User: The target is a type II toxin-antitoxin system RelE/ParE family toxin from Microbacteriaceae.

Target sequence: MIQTFAENDTERVWQRVHVRKFGPDLQRIANRKLLILDAAETINDLRVPPGNRLEQLQGNRKDQHSIRVNDQWRICFTWTPAGPIDVEITDYH

Starting antibody Fv, each chain numbered sequentially: VH: EVQLVQSGAEVKKPGASVKVSCKASGYTFRKYDIHWVRQAPGQGLEWIGYINLSILTTTYRRKFQGRVTMTADTSTSTVYMELSSLRSEDTAVYYCARFDVFVYALAYWGQGTLVTVSS VL: DVQVTQSPSSLSASVGDRVTITCRSSQSLRDSDGVNFLSWYLHKPGKAPQLLIYEGSNRLSGVPDRFSGSGSGTDFTLTISSLQPEDFATYYCQQEFDFQGTFGQGTKVEIK

In silico complex, binder last:
């Protein structure tokens, strides 16, 4: 289960509360991806479906992973034995 | 594997309340939303609302706002739906259903609970 | 709120017939990735509803091949290619686009 969020807007998307800076389409897709992240039992569960494009981040964020929301946005998180922490919707452009 | 087992049939008088239970098994209880849906005699399926078990928040159809309350007991993996101020129109079979995040639909259903409201 | 309307309300058919049921939405149910937030259910009296089709066209595992979903956006179709005795039931579409699970009014498929 998701343990923490890195920002309020990501938590609002999880709660299905409107977030002005995200369009309704992005919020719905991101909510679906957050549900998948919350349901995952291991990090490897997120490799399927392959459209998640699970990857490990680089540099200062090498302890983090991400899954794809769309061509512009990803969900970043740190995986722990208790579940994902510091979950955030991040612009990857 | 995934099972939702509901409480038995109820007979109520107008103005009373009813509390229907839905016991879940075969999965991690708090990871999936539970929806409630009813069908009155001769009518179609009617969505009532859901409870998000991860953060214990609820969303109700506007028609039921103020009369319905959904709660959960995580120690028994049980969801409850309470409907108050019952009317004869509330006579229906009430279903709980688990939202399947991978198909984005209600893939797992309880057996239904008949609630009869008669004067 | 998103409304969905089914057509017809009922129909009579024989075993082996091709049956077509439509569902129309008051607004598009398709997201920017092309996913349609529309599902189809079968319901018989005394039994729980059964999910058949999700995301407009995907058949749930274990659902017979004679069931197919098509359409996109506002117009969706459930097709039963060769009606079987166990297919006499009421069929419902449901949308989940706005986080509310609105059902259509149902289509009753009766034996002729």
């Amino acid at each position: 289960m998701i343990q923490t969020f890195a920002e309020n807007d990501t938590e609002r998307v999880w709660q299905r509360v409107h977030v002005r800076k995200f369009g309704p389409d992005l919020q719905r897709i991101a909510n679906r991806k957050l549900l998948i992240l919350d349901a995952a039992e291991t990090i490897n569960d997120l490799r399927v479906p392959p459209g998640n494009r699970l990857e490990q981040l680089q540099g200062n964020r090498k302890d983090q992973h991400s899954i794809r929301v769309n061509d512009q946005w990803r969900i970043c998180f740190t995986w722990t034995p208790a579940g994902p922490i510091d979950v955030e919707i991040t612009d990857y452009h | 594997e995934v099972q939702l087992v509901q409480s038995g049939a109820e007979v109520k008088k107008p103005g009373a309340s009813v509390k229907v239970s839905c016991k879940a098994s075969g999965y991690t209880f708090r990871k999936y939303d539970i929806h409630w849906v009813r069908q009155a005699p001769g009518q179609g399926l009617e969505w009532i609302g859901y409870i998000n078990l991860s953060i214990l928040t609820t969303t109700y159809r506007r028609k039921f706002q103020g009369r319905v309350t959904m709660t959960a007991d995580t120690s028994t993996s049980t969801v409850y739906m309470e409907l108050s101020s019952l009317r004869s129109e509330d006579t229906a079979v009430y279903y709980c259903a688990r939202f399947d995040v991978f198909v984005y639909a209600l893939a797992y259903w309880g057996q239904g609970t008949l609630v009869t409201v008669s004067s | 709120d998103v409304q969905v309307t089914q057509s017809p309300s009922s129909l009579s058919a024989s075993v082996g017939d091709r049956v077509t049921i439509t569902c129309r939405s008051s607004q598009s149910l398709r997201d920017s990735d092309g996913v349609n937030f529309l599902s189809w259910y079968l319901h018989k009296p005394g039994k729980a509803p059964q999910l058949l089709i999700y995301e407009g066209s995907n058949r749930l595992s274990g659902v017979p091949d004679r069931f197919s979903g098509s359409g996109s956006g506002t117009d969706f179709t459930l097709t039963i290619s060769s009606l079987q005795p166990e297919d006499f039931a009421t069929y419902y579409c449901q949308q989940e686009f706005d986080f509310q699970g609105t059902f259509g009014q149902g289509t009753k498929v009766e034996i002729k």

Model: All structures and outcomes here are computed predictions, and nothing has been measured.

User: Would the heavy p.Val101Arg variant bind the target more weakly than the starting design, or more strongly?

Model: More weakly, most likely. Heavy Val101, in CDR-H3, rests against Leu35 on a target helix. The arginine variant has no reliable pose, but a long, charged side chain is presumably a poor partner for leucine.

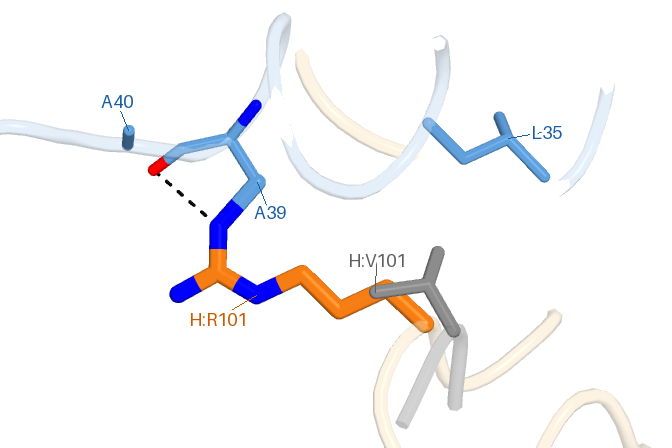
Heavy p.Val101Arg near target Leu35 and Ala39, with the old side chain gray, the new one orange and target residues blue. These views use one predicted model apiece and draw its polar contacts as dashes; some don't hold up in repeat predictions, and the text doesn't count them.

User: Explain what heavy p.Arg30Asn and p.Ile55Glu together do to binding.

Model: They are predicted to impair it. Heavy Arg30 in CDR-H1 lies against target Met1, and heavy Ile55 in CDR-H2 against target Trp14 and Gln15. Neither replacement can be placed with confidence. Shortening one side chain and charging the other may cost packing, though their effects cannot be separated.

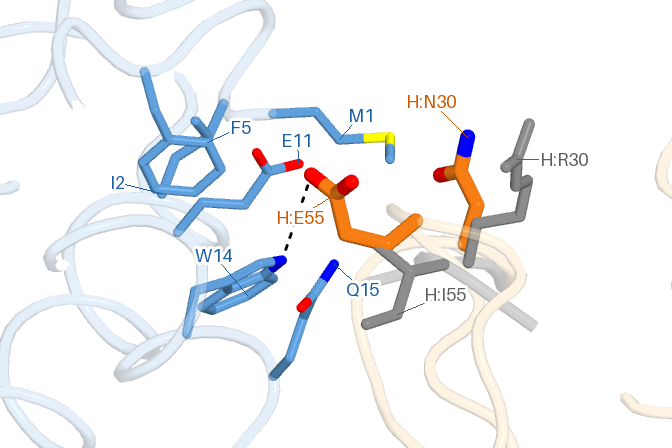
Heavy p.Arg30Asn and p.Ile55Glu with target Met1, Trp14 and Gln15.

User: Would light p.Asp33His make the binder better?

Model: Probably not; it looks worse. Light Asp33, in CDR-L1, only grazes target Arg68, Val69 and Asn70. The histidine's position is uncertain, but removing a negative charge near that arginine could sacrifice some attraction.

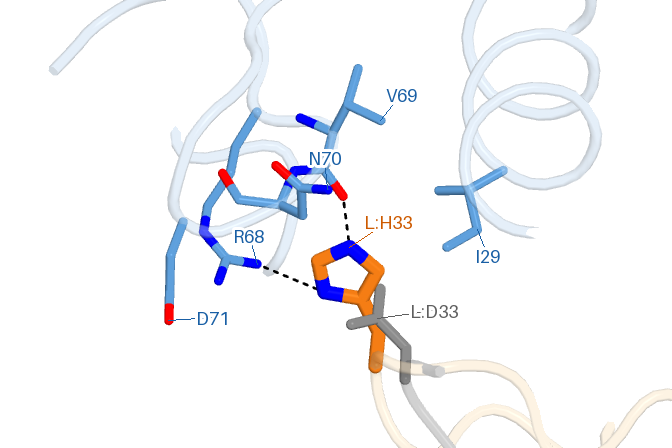
Light p.Asp33His with target Arg68, Val69 and Asn70.

User: Does light p.Asp31Asn improve binding, or is it a liability?

Model: It's a predicted liability. Light Asp31, also in CDR-L1, sits against target Ile29. Asparagine is nearly the same size, which suggests that charge matters, but this contact doesn't explain the loss and the variant has no dependable pose.

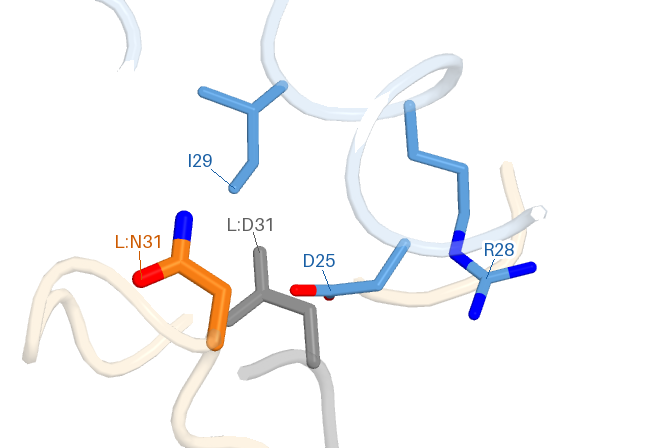
Light p.Asp31Asn with target Asp25, Arg28 and Ile29.

User: Would light p.Ser32Asn with light p.Phe99Gln make binding weaker or stronger?

Model: Weaker, according to the prediction. Light Ser32 hydrogen-bonds to target Asp25 through both backbone and side chain, while light Phe99 in CDR-L3 packs against target Arg16, Arg28 and Asn31. The new contacts are unresolved. Disturbed hydrogen bonds, the missing ring or both could be responsible.

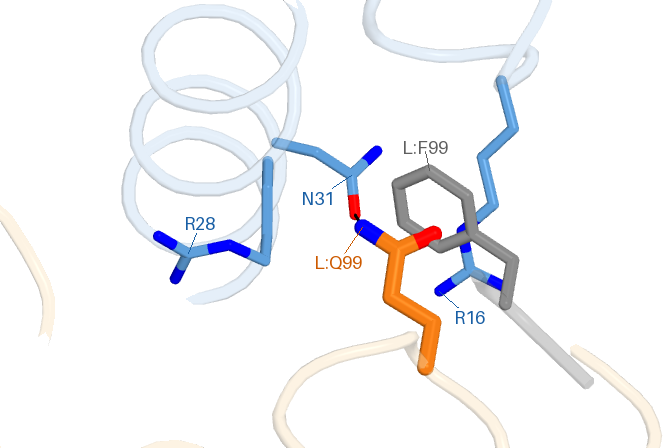
Light p.Phe99Gln with target Arg16, Arg28 and Asn31.

User: Explain what heavy p.Ser54Tyr and p.Tyr104His do to binding.

Model: They are expected to impair it. Heavy Ser54 in CDR-H2 touches target Trp14, and heavy Tyr104 in CDR-H3 lies against target Arg32. With no trustworthy pose, the reasons are guesses: tyrosine may crowd the serine's space, and histidine offers the arginine a smaller ring.

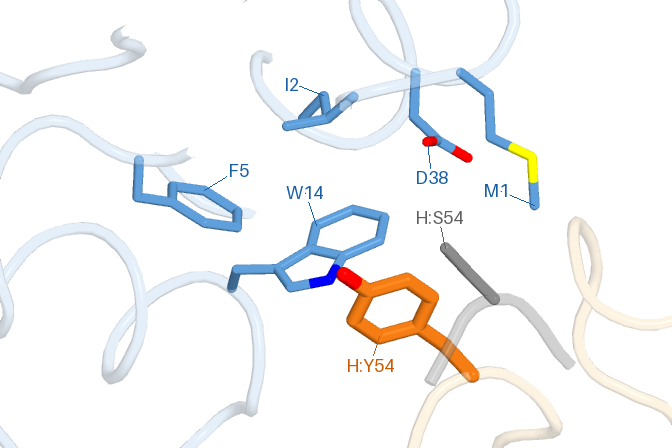
Heavy p.Ser54Tyr with target Met1, Trp14 and Asp38.

User: Would light p.Ser32His on its own make the binder better?

Model: Probably not; it looks worse. The variant cannot be placed reliably, but a bulky ring may be unable to reproduce serine's hydrogen bonding to target Asp25. That would also fit the earlier step with asparagine here.

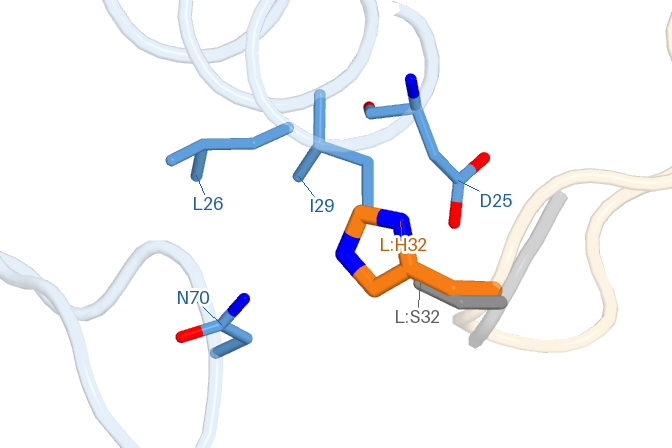
Light p.Ser32His laid onto the earlier design's pose, with target Asp25, Leu26 and Ile29.

User: Do heavy p.Asn52His and light p.Phe99Tyr improve binding, or are they a liability?

Model: They improve predicted binding by a large margin, and this becomes the best design so far. In CDR-H2, heavy Asn52 hardly reaches target Trp14, whereas histidine packs against it, plausibly because a ring offers more surface. Light Tyr99 keeps the phenylalanine's contacts with target Arg16 and Asn31 but loses Arg28. Its hydroxyl may suit these polar surroundings, though neither mutation can take the credit alone.

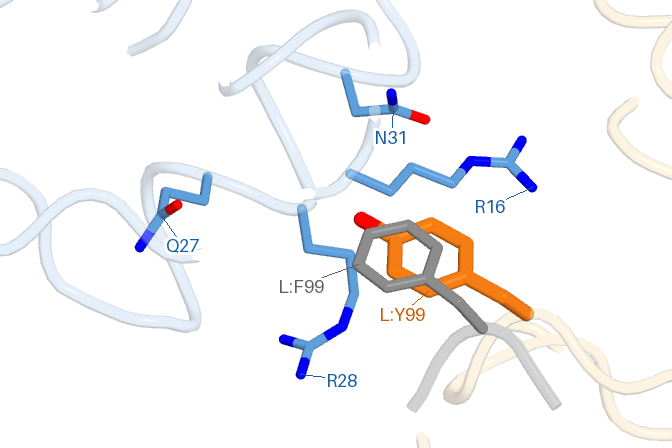
Light p.Phe99Tyr with target Arg16, Arg28 and Asn31.

User: Would adding heavy p.Tyr32Met and light p.Tyr99His make that design bind more weakly or more strongly?

Model: Probably neither; the predictions are roughly equal. Heavy Tyr32 in CDR-H1 rests on target Ala39, which methionine only brushes. Light His99 holds on to target Arg16 but lets go of Asn31, so a ring against Arg16 may be what counts. Neither mutation is kept.

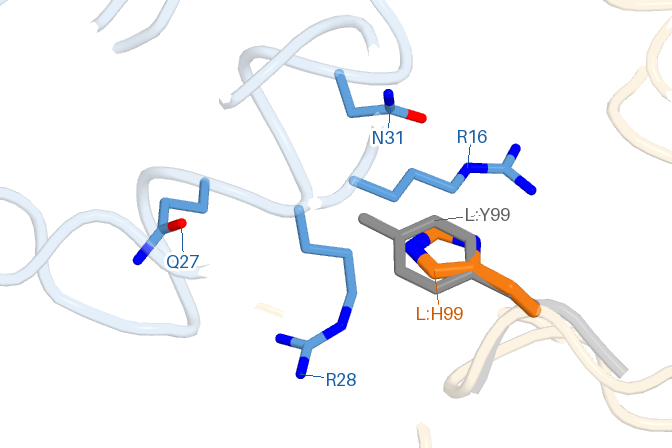
Light p.Tyr99His with target Arg16, Arg28 and Asn31.

User: Explain what light p.Phe37Arg does to binding.

Model: It leaves modelled binding about unchanged and is not carried forward. Light Phe37 in CDR-L1 packs against target Arg28, while arginine merely skims target Ile29.

Elsewhere, light Asp31 gains a salt bridge to target Arg28 but comes close to the like-charged target Asp25. Light Asp33 trades a salt bridge with target Arg68 for packing against Ile29. Hydrogen bonds from heavy Thr28 to target Glu41 and from the light Phe97 backbone to target Arg28 disappear. The gains and losses may cancel.

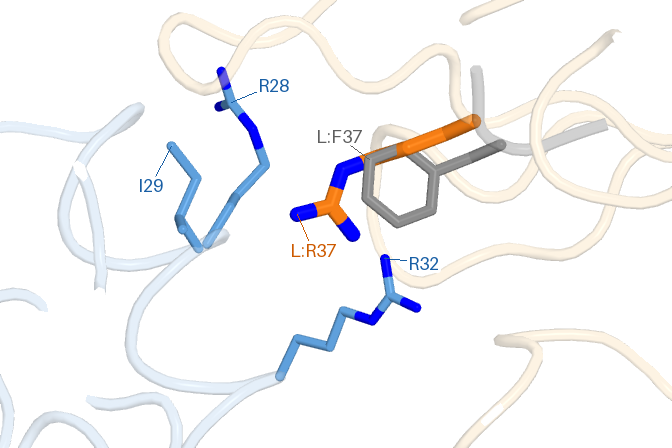
Light p.Phe37Arg with target Arg28, Ile29 and Arg32.

User: Would heavy p.Tyr32Leu make the binder better?

Model: Probably not; it looks unchanged, so tyrosine stays. Leucine gives up target Ala39 and finds no lasting partner. Heavy His52 shifts from target Trp14 to Leu35, and hydrogen bonds from heavy Thr28 to target Glu41 and heavy Lys31 to the target Ala40 backbone are lost. As with methionine, the result suggests that this tyrosine is dispensable.

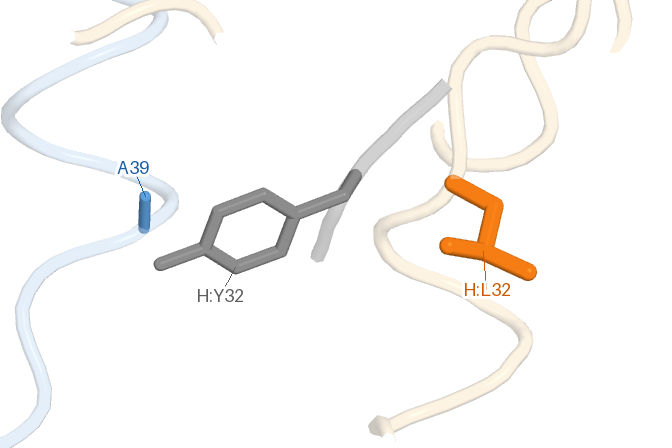
Heavy p.Tyr32Leu with target Ala39.

User: Does heavy p.Ile55Asp improve binding, or is it a liability?

Model: It's a liability in the prediction. Isoleucine covers target Trp14 and Gln15, whereas aspartate scarcely meets Trp14, and neighbouring heavy Ser54 loses its contact with that ring too. Along with the earlier glutamate step, this suggests that the tryptophan prefers a nonpolar partner here to an acid.

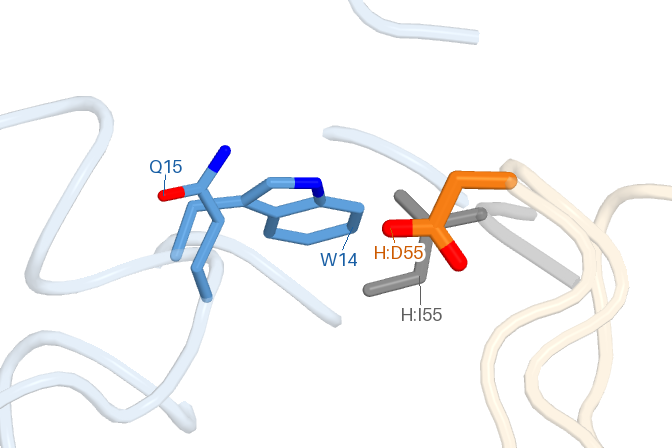
Heavy p.Ile55Asp with target Trp14 and Gln15.

User: Would a variant with heavy p.Thr28Val and p.Phe102Met bind more weakly than the best design so far, or more strongly?

Model: Far more weakly, the prediction says. Heavy Thr28 in CDR-H1 hydrogen-bonds to target Glu41, and heavy Phe102 in CDR-H3 lies on target Ile36 and Ala39. No convincing pose emerges for the variant. Valine lacks the hydroxyl and methionine the rigid ring, and either loss could matter.

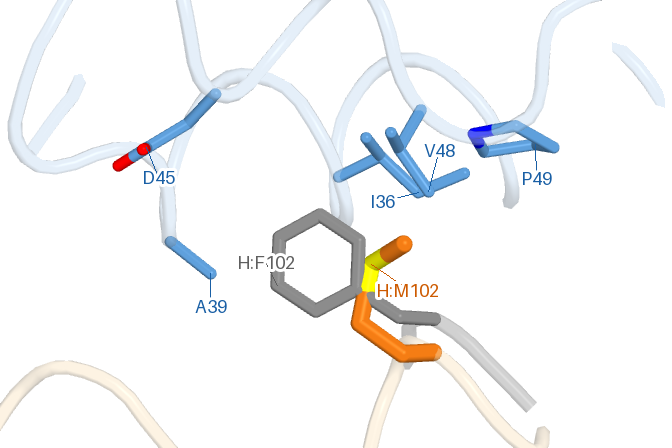
Heavy p.Phe102Met with target Ile36, Ala39 and Val48.

User: Explain what heavy p.Lys31Ile and p.Val101Trp do to binding.

Model: They are predicted to impair it severely. Heavy Lys31 in CDR-H1 packs against target Met1 and Ala39, hydrogen-bonds to the backbone of Ala39 and Ala40, and forms a salt bridge with Glu41. Heavy Val101 fits against target Leu35 and Ile36. The new arrangement is uncertain, but an isoleucine side chain cannot make those polar bonds, and tryptophan may be too large.

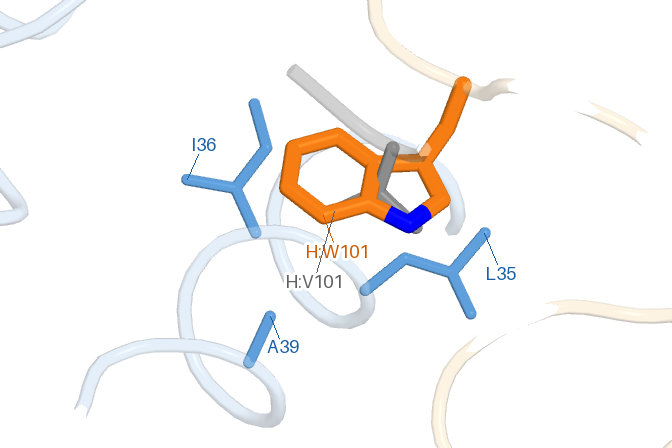
Heavy p.Val101Trp with target Leu35, Ile36 and Ala39.

User: Would light p.Phe37Tyr make the binder better?

Model: Probably, yes, and it joins the best design so far. Both rings pack against target Arg28, so the contacts don't explain the gain. The hydroxyl may suit this charged surface, although no new hydrogen bond appears.

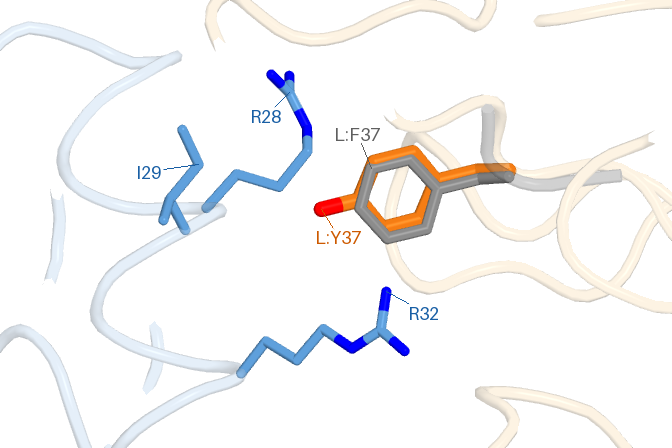
Light p.Phe37Tyr with target Arg28, Ile29 and Arg32.

User: Does heavy p.Asp33Gln improve binding, or is it a liability?

Model: It improves predicted binding and is kept. Heavy Asp33 in CDR-H1 forms a salt bridge with target Arg16 in the starting design, but only grazes it in the design entering this step. Glutamine lightly touches both Arg16 and target Leu35, while heavy Ser54 loses its packing against target Trp14, and light Tyr99 against target Asn31. A neutral side chain might sit more easily beside leucine, but the contacts give no clear reason.

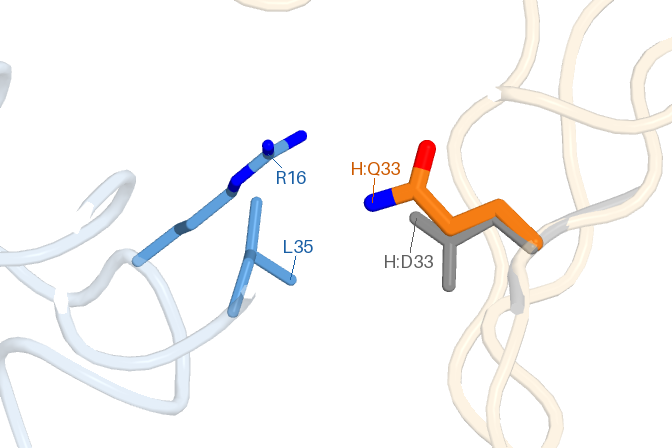
Heavy p.Asp33Gln with target Arg16 and Leu35.

User: Which design is best overall?

Model: The one carrying heavy p.Asp33Gln and p.Asn52His with light p.Phe37Tyr and p.Phe99Tyr. It is predicted to bind far better than the start, and its interface is modelled with confidence.

Final sequence: VH: EVQLVQSGAEVKKPGASVKVSCKASGYTFRKYQIHWVRQAPGQGLEWIGYIHLSILTTTYRRKFQGRVTMTADTSTSTVYMELSSLRSEDTAVYYCARFDVFVYALAYWGQGTLVTVSS VL: DVQVTQSPSSLSASVGDRVTITCRSSQSLRDSDGVNYLSWYLHKPGKAPQLLIYEGSNRLSGVPDRFSGSGSGTDFTLTISSLQPEDFATYYCQQEFDYQGTFGQGTKVEIK

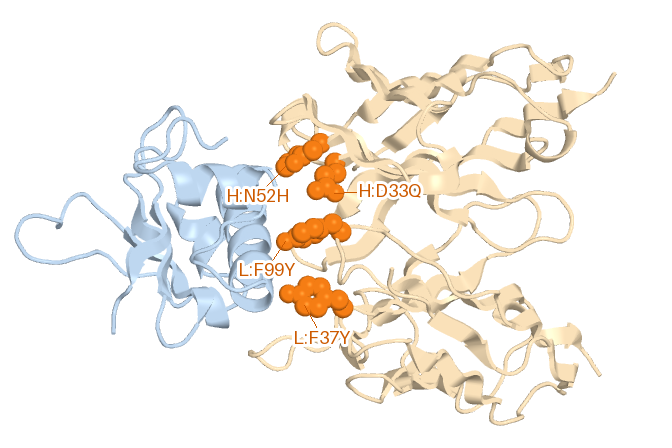
The whole final complex, target pale blue and binder pale orange, with side chains that differ from the start as orange spheres.

User: What does this target want from a binder?

Model: The predictions favor nonpolar packing on target Leu35 and Ile36, supplied by compact heavy Val101 and aromatic heavy Phe102. The adjoining target loop takes polar bonds from heavy Lys31 and Thr28, notably at Glu41. Target Trp14 is best served by a ring at heavy 52 and a hydrophobic side chain at heavy 55. Several of these preferences rest on paired mutations.

The target's arginines are met by tyrosines: light Tyr99 and heavy Tyr50 at Arg16, light Tyr37 at Arg28, and heavy Tyr104 at Arg32, which also pairs with light Glu55. In CDR-L1, the predictions favor aspartates at light 31 and 33, flanking a small serine that bonds to target Asp25. Heavy 33 does better with glutamine than aspartate, and heavy 32 tolerates leucine or methionine.

They argue against acids at heavy 55, arginine and possibly other bulky residues at heavy 101, larger side chains at light 32, and removing the negative charge on either side of it.